Fitting an antibody to a Streptomyces DUF3846 protein

A site that mixes oily side chains with charged ones poses a chemical problem: a binder has to displace water without leaving polar groups stranded. The target here, a DUF3846 domain-containing protein from Streptomyces, presented such a surface across its strands, loops and helices. Every structure and outcome below reflects a model's prediction, not an experimental measurement.

Target sequence: MSFDIFVCRFENGEPAALDMSAAHEVLGPHVVARDPETNFLLVRTAEREEAGVYFNNPTGITFNRFGGDGIMDLLAVLLRRLDAVLVVPGGPTVIQRDEDQELLPAALRDEWPVVVARTGAEIDRAIRAS

Starting antibody Fv: VH: QVQLVQSGAEVKKPGASVKVSCKASGYTFTLYIIHWVRQAPGQGLEWVGWINPDLYLTFYAQKFRGRVTMTRDTSISTAYMELSRLRSDDTAVYYCARSPWNIRSGSDLFDPWGRGTLVTVSS VL: QAVLTQPPSVSGAPGQRVTISCTGSSSNIGDGYDVHWYQQLPGTAPKLLIYEDNKRASGVPDRFSGSKSGTSASLAITGLQAEDEADYYCQSYDSSTNDQVFGGGTQLTVL

A model of the two together, with the target as the first chain:
Amino acid sequence: MSFDIFVCRFENGEPAALDMSAAHEVLGPHVVARDPETNFLLVRTAEREEAGVYFNNPTGITFNRFGGDGIMDLLAVLLRRLDAVLVVPGGPTVIQRDEDQELLPAALRDEWPVVVARTGAEIDRAIRAS
Amino acid sequence: QVQLVQSGAEVKKPGASVKVSCKASGYTFTLYIIHWVRQAPGQGLEWVGWINPDLYLTFYAQKFRGRVTMTRDTSISTAYMELSRLRSDDTAVYYCARSPWNIRSGSDLFDPWGRGTLVTVSS
Amino acid sequence: QAVLTQPPSVSGAPGQRVTISCTGSSSNIGDGYDVHWYQQLPGTAPKLLIYEDNKRASGVPDRFSGSKSGTSASLAITGLQAEDEADYYCQSYDSSTNDQVFGGGTQLTVL
């Protein structure tokens, strides 16, 4: 995928902080390059699938130039560990539980598709279907 | 009618900071991204970064990281760009521009643009 | 230096056709990213002219057209008129930096 997707957290319809220490614990074993000046990590799976990861403190994490089943599985682990949602430009918003929809900002809840997906395969299908 | 109304011209000394505002009207502010683009006198356009006001996400061009901060106030539909540690080569017109959120190509289109805010940095 | 390369200037007589090139690389136009074009009249903000390679913005005459091939894009203006005298910028996305990127601009003179 050549577009950006965003790992975000919301409480009461407002942006909430991500546990960045947990994010680095999940991503750390996969990091093959860094640029600390831009808060950038290049991650790579055992299958040599890659993604660029930017840290937009305090509000979110951006995945860029991502693809492959291993990257989707890593993303699923990350979303679960951070208790986060995935925002895909133009929709959908991917949540882990039906009740999480009530936490979303009104624009995402009411204006764009919301889908529940928890596994890498489910997330990949949600992204591709839109 | 969709409009982006920017704050007035600023004159600053080197080492200072400037904060430019961009008030949106005629559309739902939180459904679109705001980009910032600058143009030095007699020069071309240079992208500074974007803010998603709904998610409060920002992305800055590499050249400006560490010196630029983009913020917003959704209650008044206003985006802000602050540039710190100003130098004489930061003298430029600073534009805000709206972009749709649903573009999957990576390449955002800018429509409309604000009229620009001249920032002059001189000693 | 601009990431996308445009000729600094082009000129044409009224009624003629001119083209403005926009040359990128494998990390931007060559990776398939859309190209947009802006017209900037003297003393004004840029205005969207062409988006997504070849689509005209609202109110733009059909004598303006865009195309993209390989690592390059082109803006064509037929039936050139005095009011077309302006600066023209191409814009795309560069995946190596994740930046939105502009061409250096082309000054069109109508003789």

The prefixes H: and L: mark the antibody's heavy and light chains, numbered sequentially, and unprefixed residues belong to the target. Each trial was compared with the baseline, the best design up to that point.

The first trial combined H:W101I, H:R104S, L:S96Y and L:N98V. H:W101 had rested against F6, P89 and W112, while H:R104 lay on F3 and hydrogen-bonded to S130. L:S96 had grazed R65, and L:N98 had grazed D4 and N64. For predicted binding, the combination was very harmful. No reliable pose emerged, and no single substitution could be blamed.

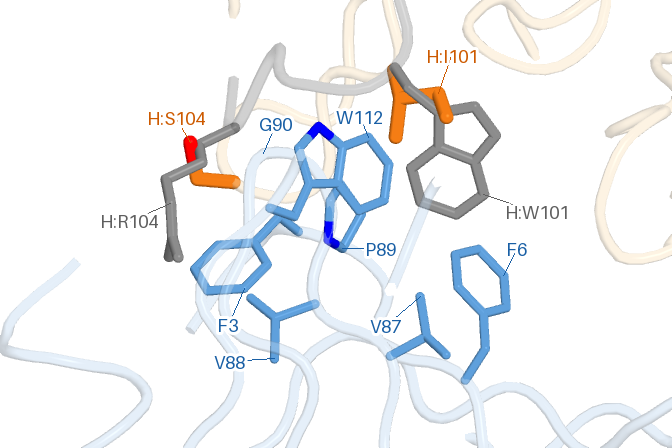
H:W101I and H:R104S overlaid on the baseline pose near F3, F6 and W112, with old side chains gray, new ones orange and target residues blue. In every panel, a dashed line is a polar contact in that particular model; the description keeps to bonds found in a majority of the models.

Trial 2 made only H:W101F, changing the CDR-H3 ring that touched F6, P89 and W112. Following this substitution, the binder was expected to bind far less tightly. Its placement was uncertain, but the smaller ring may have filled too little of the patch in this baseline.

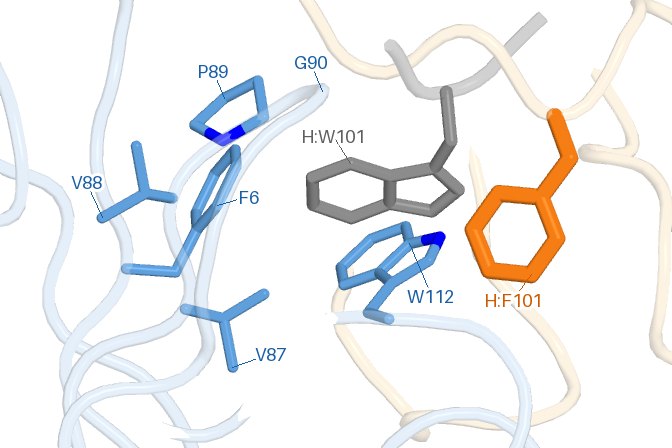
H:W101F beside F6, P89 and W112.

Trial 3, H:L55V, shortened a CDR-H2 leucine that leaned on F10 and L108. The substitution reduced predicted affinity. There were no dependable contacts to inspect, though valine plausibly lacked the reach to span those hydrophobic residues.

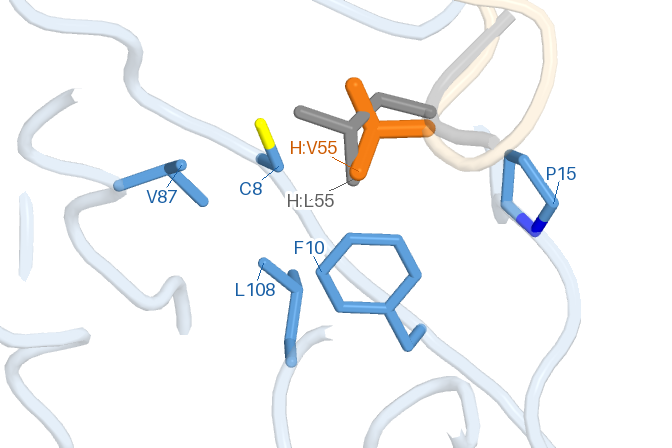
H:L55V near C8, F10 and L108.

Trial 4, H:N102D, altered a CDR-H3 residue with no consistent target contact. The modelled interface afterward was much less stable, with no settled pose. The contacts did not explain this, although a new negative charge could have disturbed the loop or been costly to bury.

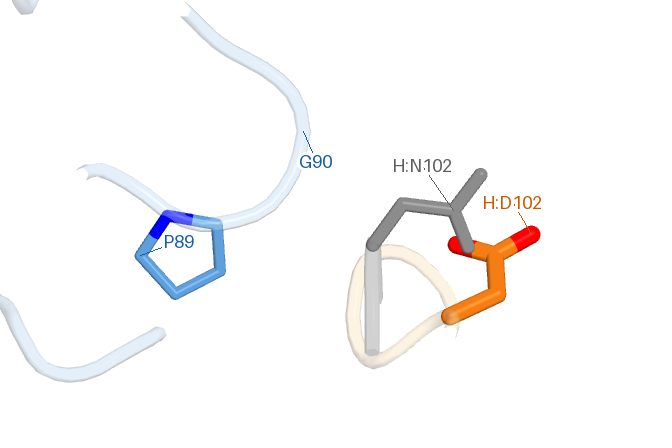
H:N102D near P89 and G90.

Trial 5 joined H:L31E, H:L57W, H:T58I and H:N102D. H:L57 had covered F6 and C8, H:T58 had made a backbone hydrogen bond to N56, and the other two had no lasting contacts. The set was very harmful to predicted binding and left the pose unresolved. Since H:N102D had been damaging alone, this said little about its companions.

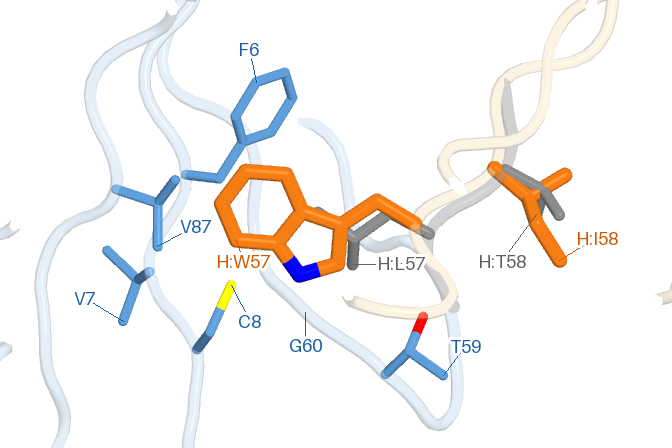
H:L57W and H:T58I overlaid on the baseline pose near F6, C8 and T59.

Trial 6, L:S95G, removed a CDR-L3 side chain at a position that brushed R65. Following the change, the binder was expected to bind about as tightly as the baseline. Glycine also brushed R65, suggesting that the serine hydroxyl had contributed little.

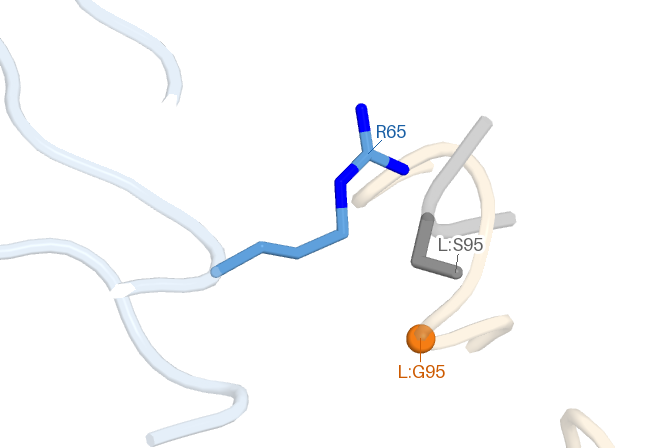
L:S95G beside R65.

Trial 7, L:S96E, replaced the neighbouring serine, also at the fringe of R65. The substitution was roughly neutral for predicted affinity. Glutamate can pair with arginine, but this contact stayed marginal, perhaps because water served both charges equally well.

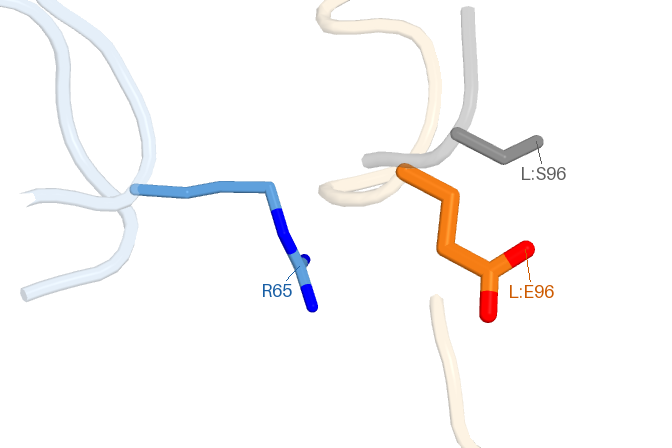
L:S96E beside R65.

Trial 8, H:R104I, replaced the CDR-H3 arginine that met F3 and S130. The computed interface was much less stable, and no trustworthy pose remained. Isoleucine's side chain cannot hydrogen-bond, and its branching near the backbone may have suited the loop poorly.

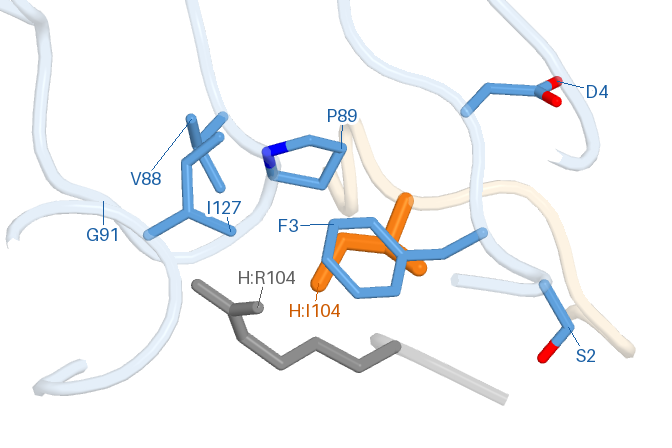
H:R104I overlaid on the baseline pose near F3, V88 and I127.

Trial 9 put H:R104Y at the same contact with F3 and S130. For predicted binding, it was very harmful. The pose was again uncertain, but a rigid ring might not have fitted where flexible arginine did.

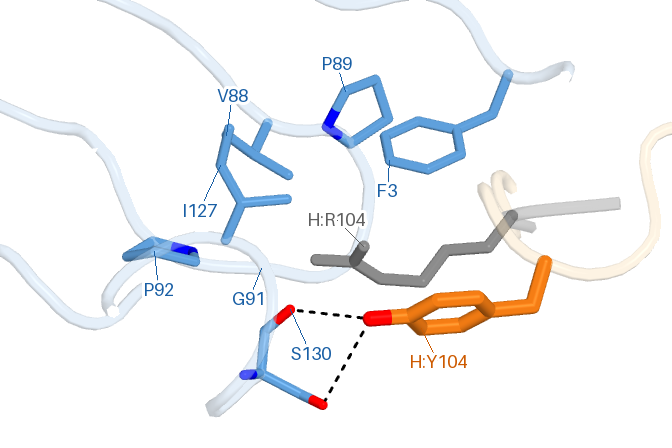
H:R104Y near F3, I127 and S130.

Trial 10 combined H:L31G, H:F59W, H:R104S and L:S96M. The first two positions had no regular partners, H:R104 had engaged F3 and S130, and L:S96 had skimmed R65. Following these substitutions, the binder was expected to bind about as tightly as before.

H:W59 now lay against D4, Y54 and T62, H:S104 touched G90, and L:N98 settled onto D4. H:G31 still lacked a partner, and H:M96 stayed peripheral. The tryptophan may have offset the lost arginine, or small serine may have fitted where isoleucine and tyrosine could not. These substitutions were not carried forward.

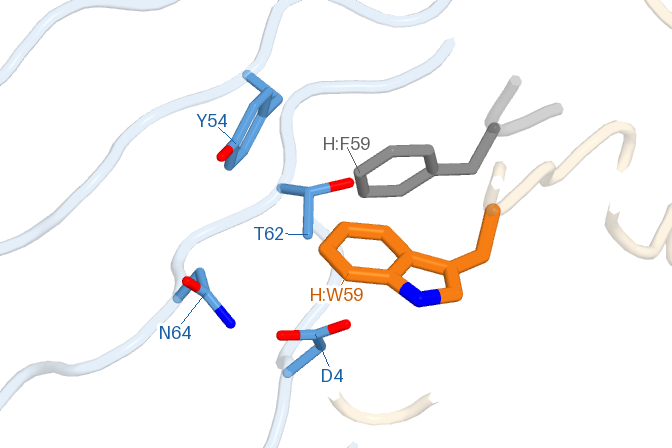
H:F59W among D4, Y54, T62 and N64.

Trial 11 made H:L57A, H:N102S, L:Y33L and L:S96F. H:L57 had sat on F6 and C8, L:S96 had only just reached R65, and the others had no persistent contacts. The substitutions sharply reduced predicted affinity and gave no credible pose. Uncovering F6 was one possible cause, but it was not tested alone.

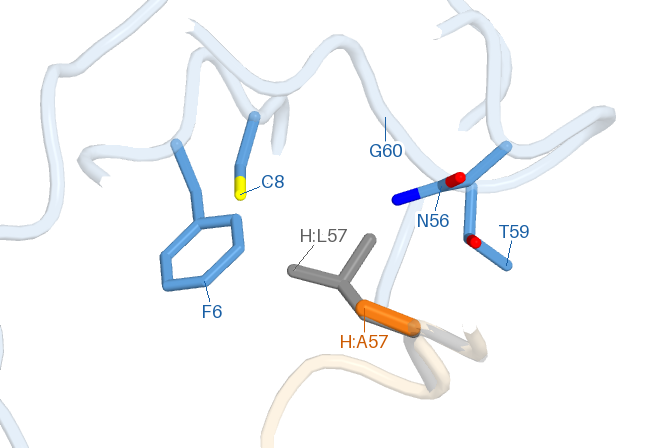
H:L57A overlaid on the baseline pose near F6, C8 and N56.

Trial 12 introduced H:L55W, H:W101F, H:R104Y and L:S96Y. The old heavy-chain residues had together touched F3, F6, F10, P89, L108, W112 and S130, while the serine grazed R65. The modelled interface was far less stable and could not be placed reliably. Two of these substitutions had already fared badly alone, so the effect of H:L55W remained unknown.

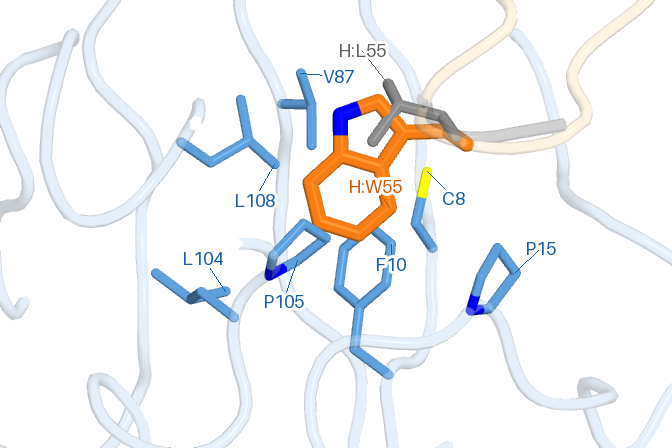
H:L55W overlaid on the baseline pose near F10, V87 and L108.

Trial 13, still built on the starting design, made H:D54L. This CDR-H2 aspartate had made only glancing contact with P15, P105 and A107. For predicted binding, the substitution was beneficial, and the variant became the baseline.

Leucine nestled against P105 and L108, probably suiting these nonpolar neighbours better than a carboxylate had. The pose also shifted. H:L55 left L108 and gained F6 and C8, H:L57 reached N56, and H:Y56 lost its P15 contact and its backbone hydrogen bond to T59.

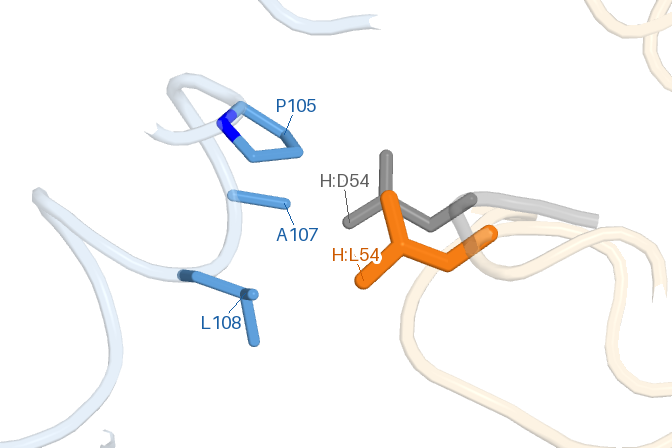
H:D54L beside P105, A107 and L108.

Trial 14 applied H:W101F to this baseline, where the tryptophan touched F6, V87, P89 and W112. Following the substitution, the binder was expected to bind far more tightly, and the change was kept.

Phenylalanine retained all four partners and added a backbone-to-backbone hydrogen bond with G90, while H:R104 gained a hydrogen bond to the backbone of P89. In the shifted pose, the smaller ring plausibly let the loop approach more closely. The same substitution had been very harmful in trial 2, so its value depended on H:D54L.

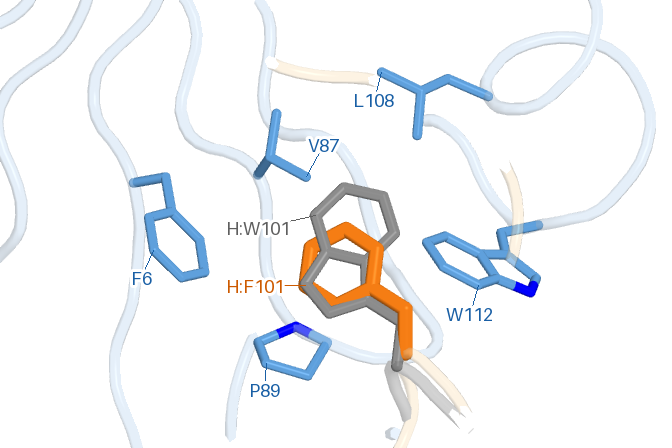
H:W101F among F6, V87, P89 and W112.

Trial 15 combined H:L57I, H:S105L, H:D108Y and L:Y93R. H:L57 had contacted F6, N56 and G60, H:S105 had brushed S2, H:D108 had no stable partner, and L:Y93 had hydrogen-bonded to N64. The substitutions enhanced predicted affinity, and all four entered the baseline.

H:I57 kept the same neighbours, and H:L105 lightly touched F3 and D4. H:Y108 hydrogen-bonded to D4, and L:R93 formed a salt bridge with it. H:R104 gained contacts with V88 and I127 but lost its bond to P89, and L:N98 lost a hydrogen bond to Y54. Better pairing of the acidic D4 was a likely reason for the gain, though no substitution could be credited individually.

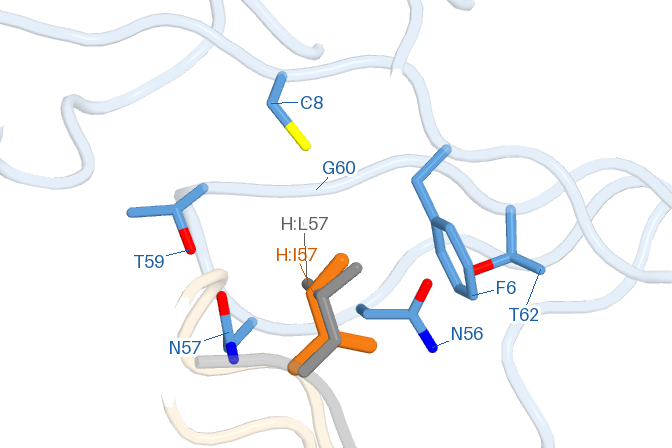
H:L57I near F6, N56 and G60.

Trial 16, H:Y56M, replaced a CDR-H2 tyrosine that rested on P15 in this baseline. The modelled interface was about as stable as before, so tyrosine stayed. Methionine also rested on P15, suggesting that this contact did not need a ring, although H:T58 lost its backbone hydrogen bond to N56.

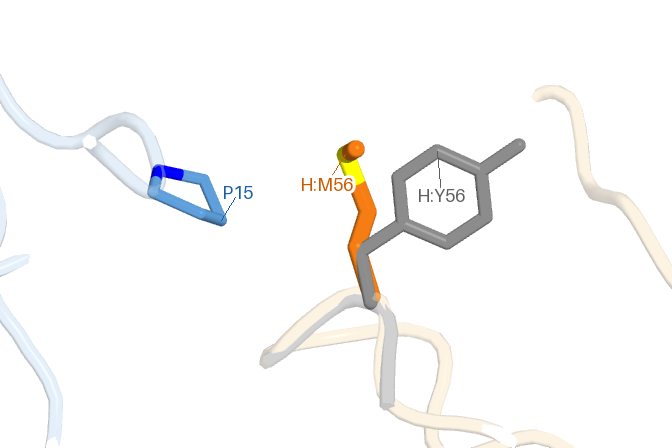
H:Y56M beside P15.

The best design overall came from trial 15 and was predicted to bind far better than the start, with a confidently modelled interface. It carried H:D54L, H:L57I, H:W101F, H:S105L, H:D108Y and L:Y93R.

Final sequence: VH: QVQLVQSGAEVKKPGASVKVSCKASGYTFTLYIIHWVRQAPGQGLEWVGWINPLLYITFYAQKFRGRVTMTRDTSISTAYMELSRLRSDDTAVYYCARSPFNIRLGSYLFDPWGRGTLVTVSS VL: QAVLTQPPSVSGAPGQRVTISCTGSSSNIGDGYDVHWYQQLPGTAPKLLIYEDNKRASGVPDRFSGSKSGTSASLAITGLQAEDEADYYCQSRDSSTNDQVFGGGTQLTVL

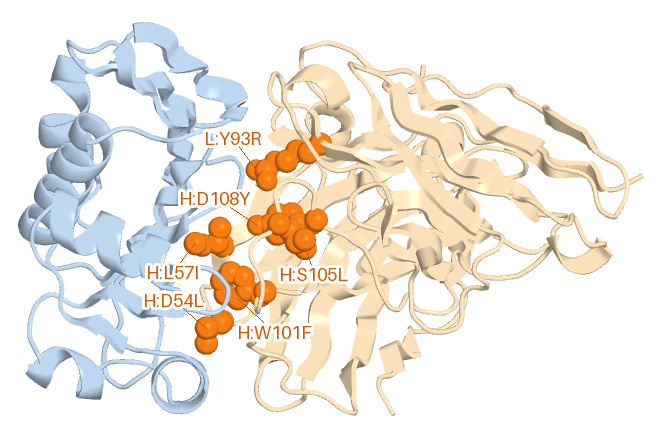
The final complex, with the target pale blue, the binder pale orange and side chains that differ from the start as orange spheres.

Against this target, the predictions favored a hydrophobic core built from CDR-H2 and CDR-H3. That meant leucine at H:54 against P105 and L108, leucine at H:55 across F6, C8, F10 and V87, and leucine or isoleucine at H:57 over F6. At H:101 they favored an aromatic ring against F6, V87, P89 and W112, with phenylalanine preferred only once H:L54 was present.

Around that core, the favored design made backbone hydrogen bonds with N56, T59 and G90, kept a flexible arginine at H:104 along F3, V88 and I127, and met D4 with a donor at H:108 and a positive charge at L:93. Positions H:56, L:95 and L:96 tolerated the single substitutions tried. The choices to avoid, at least in the starting background, were aspartate at H:54 or H:102, a shorter side chain such as valine at H:55, and isoleucine or tyrosine at H:104.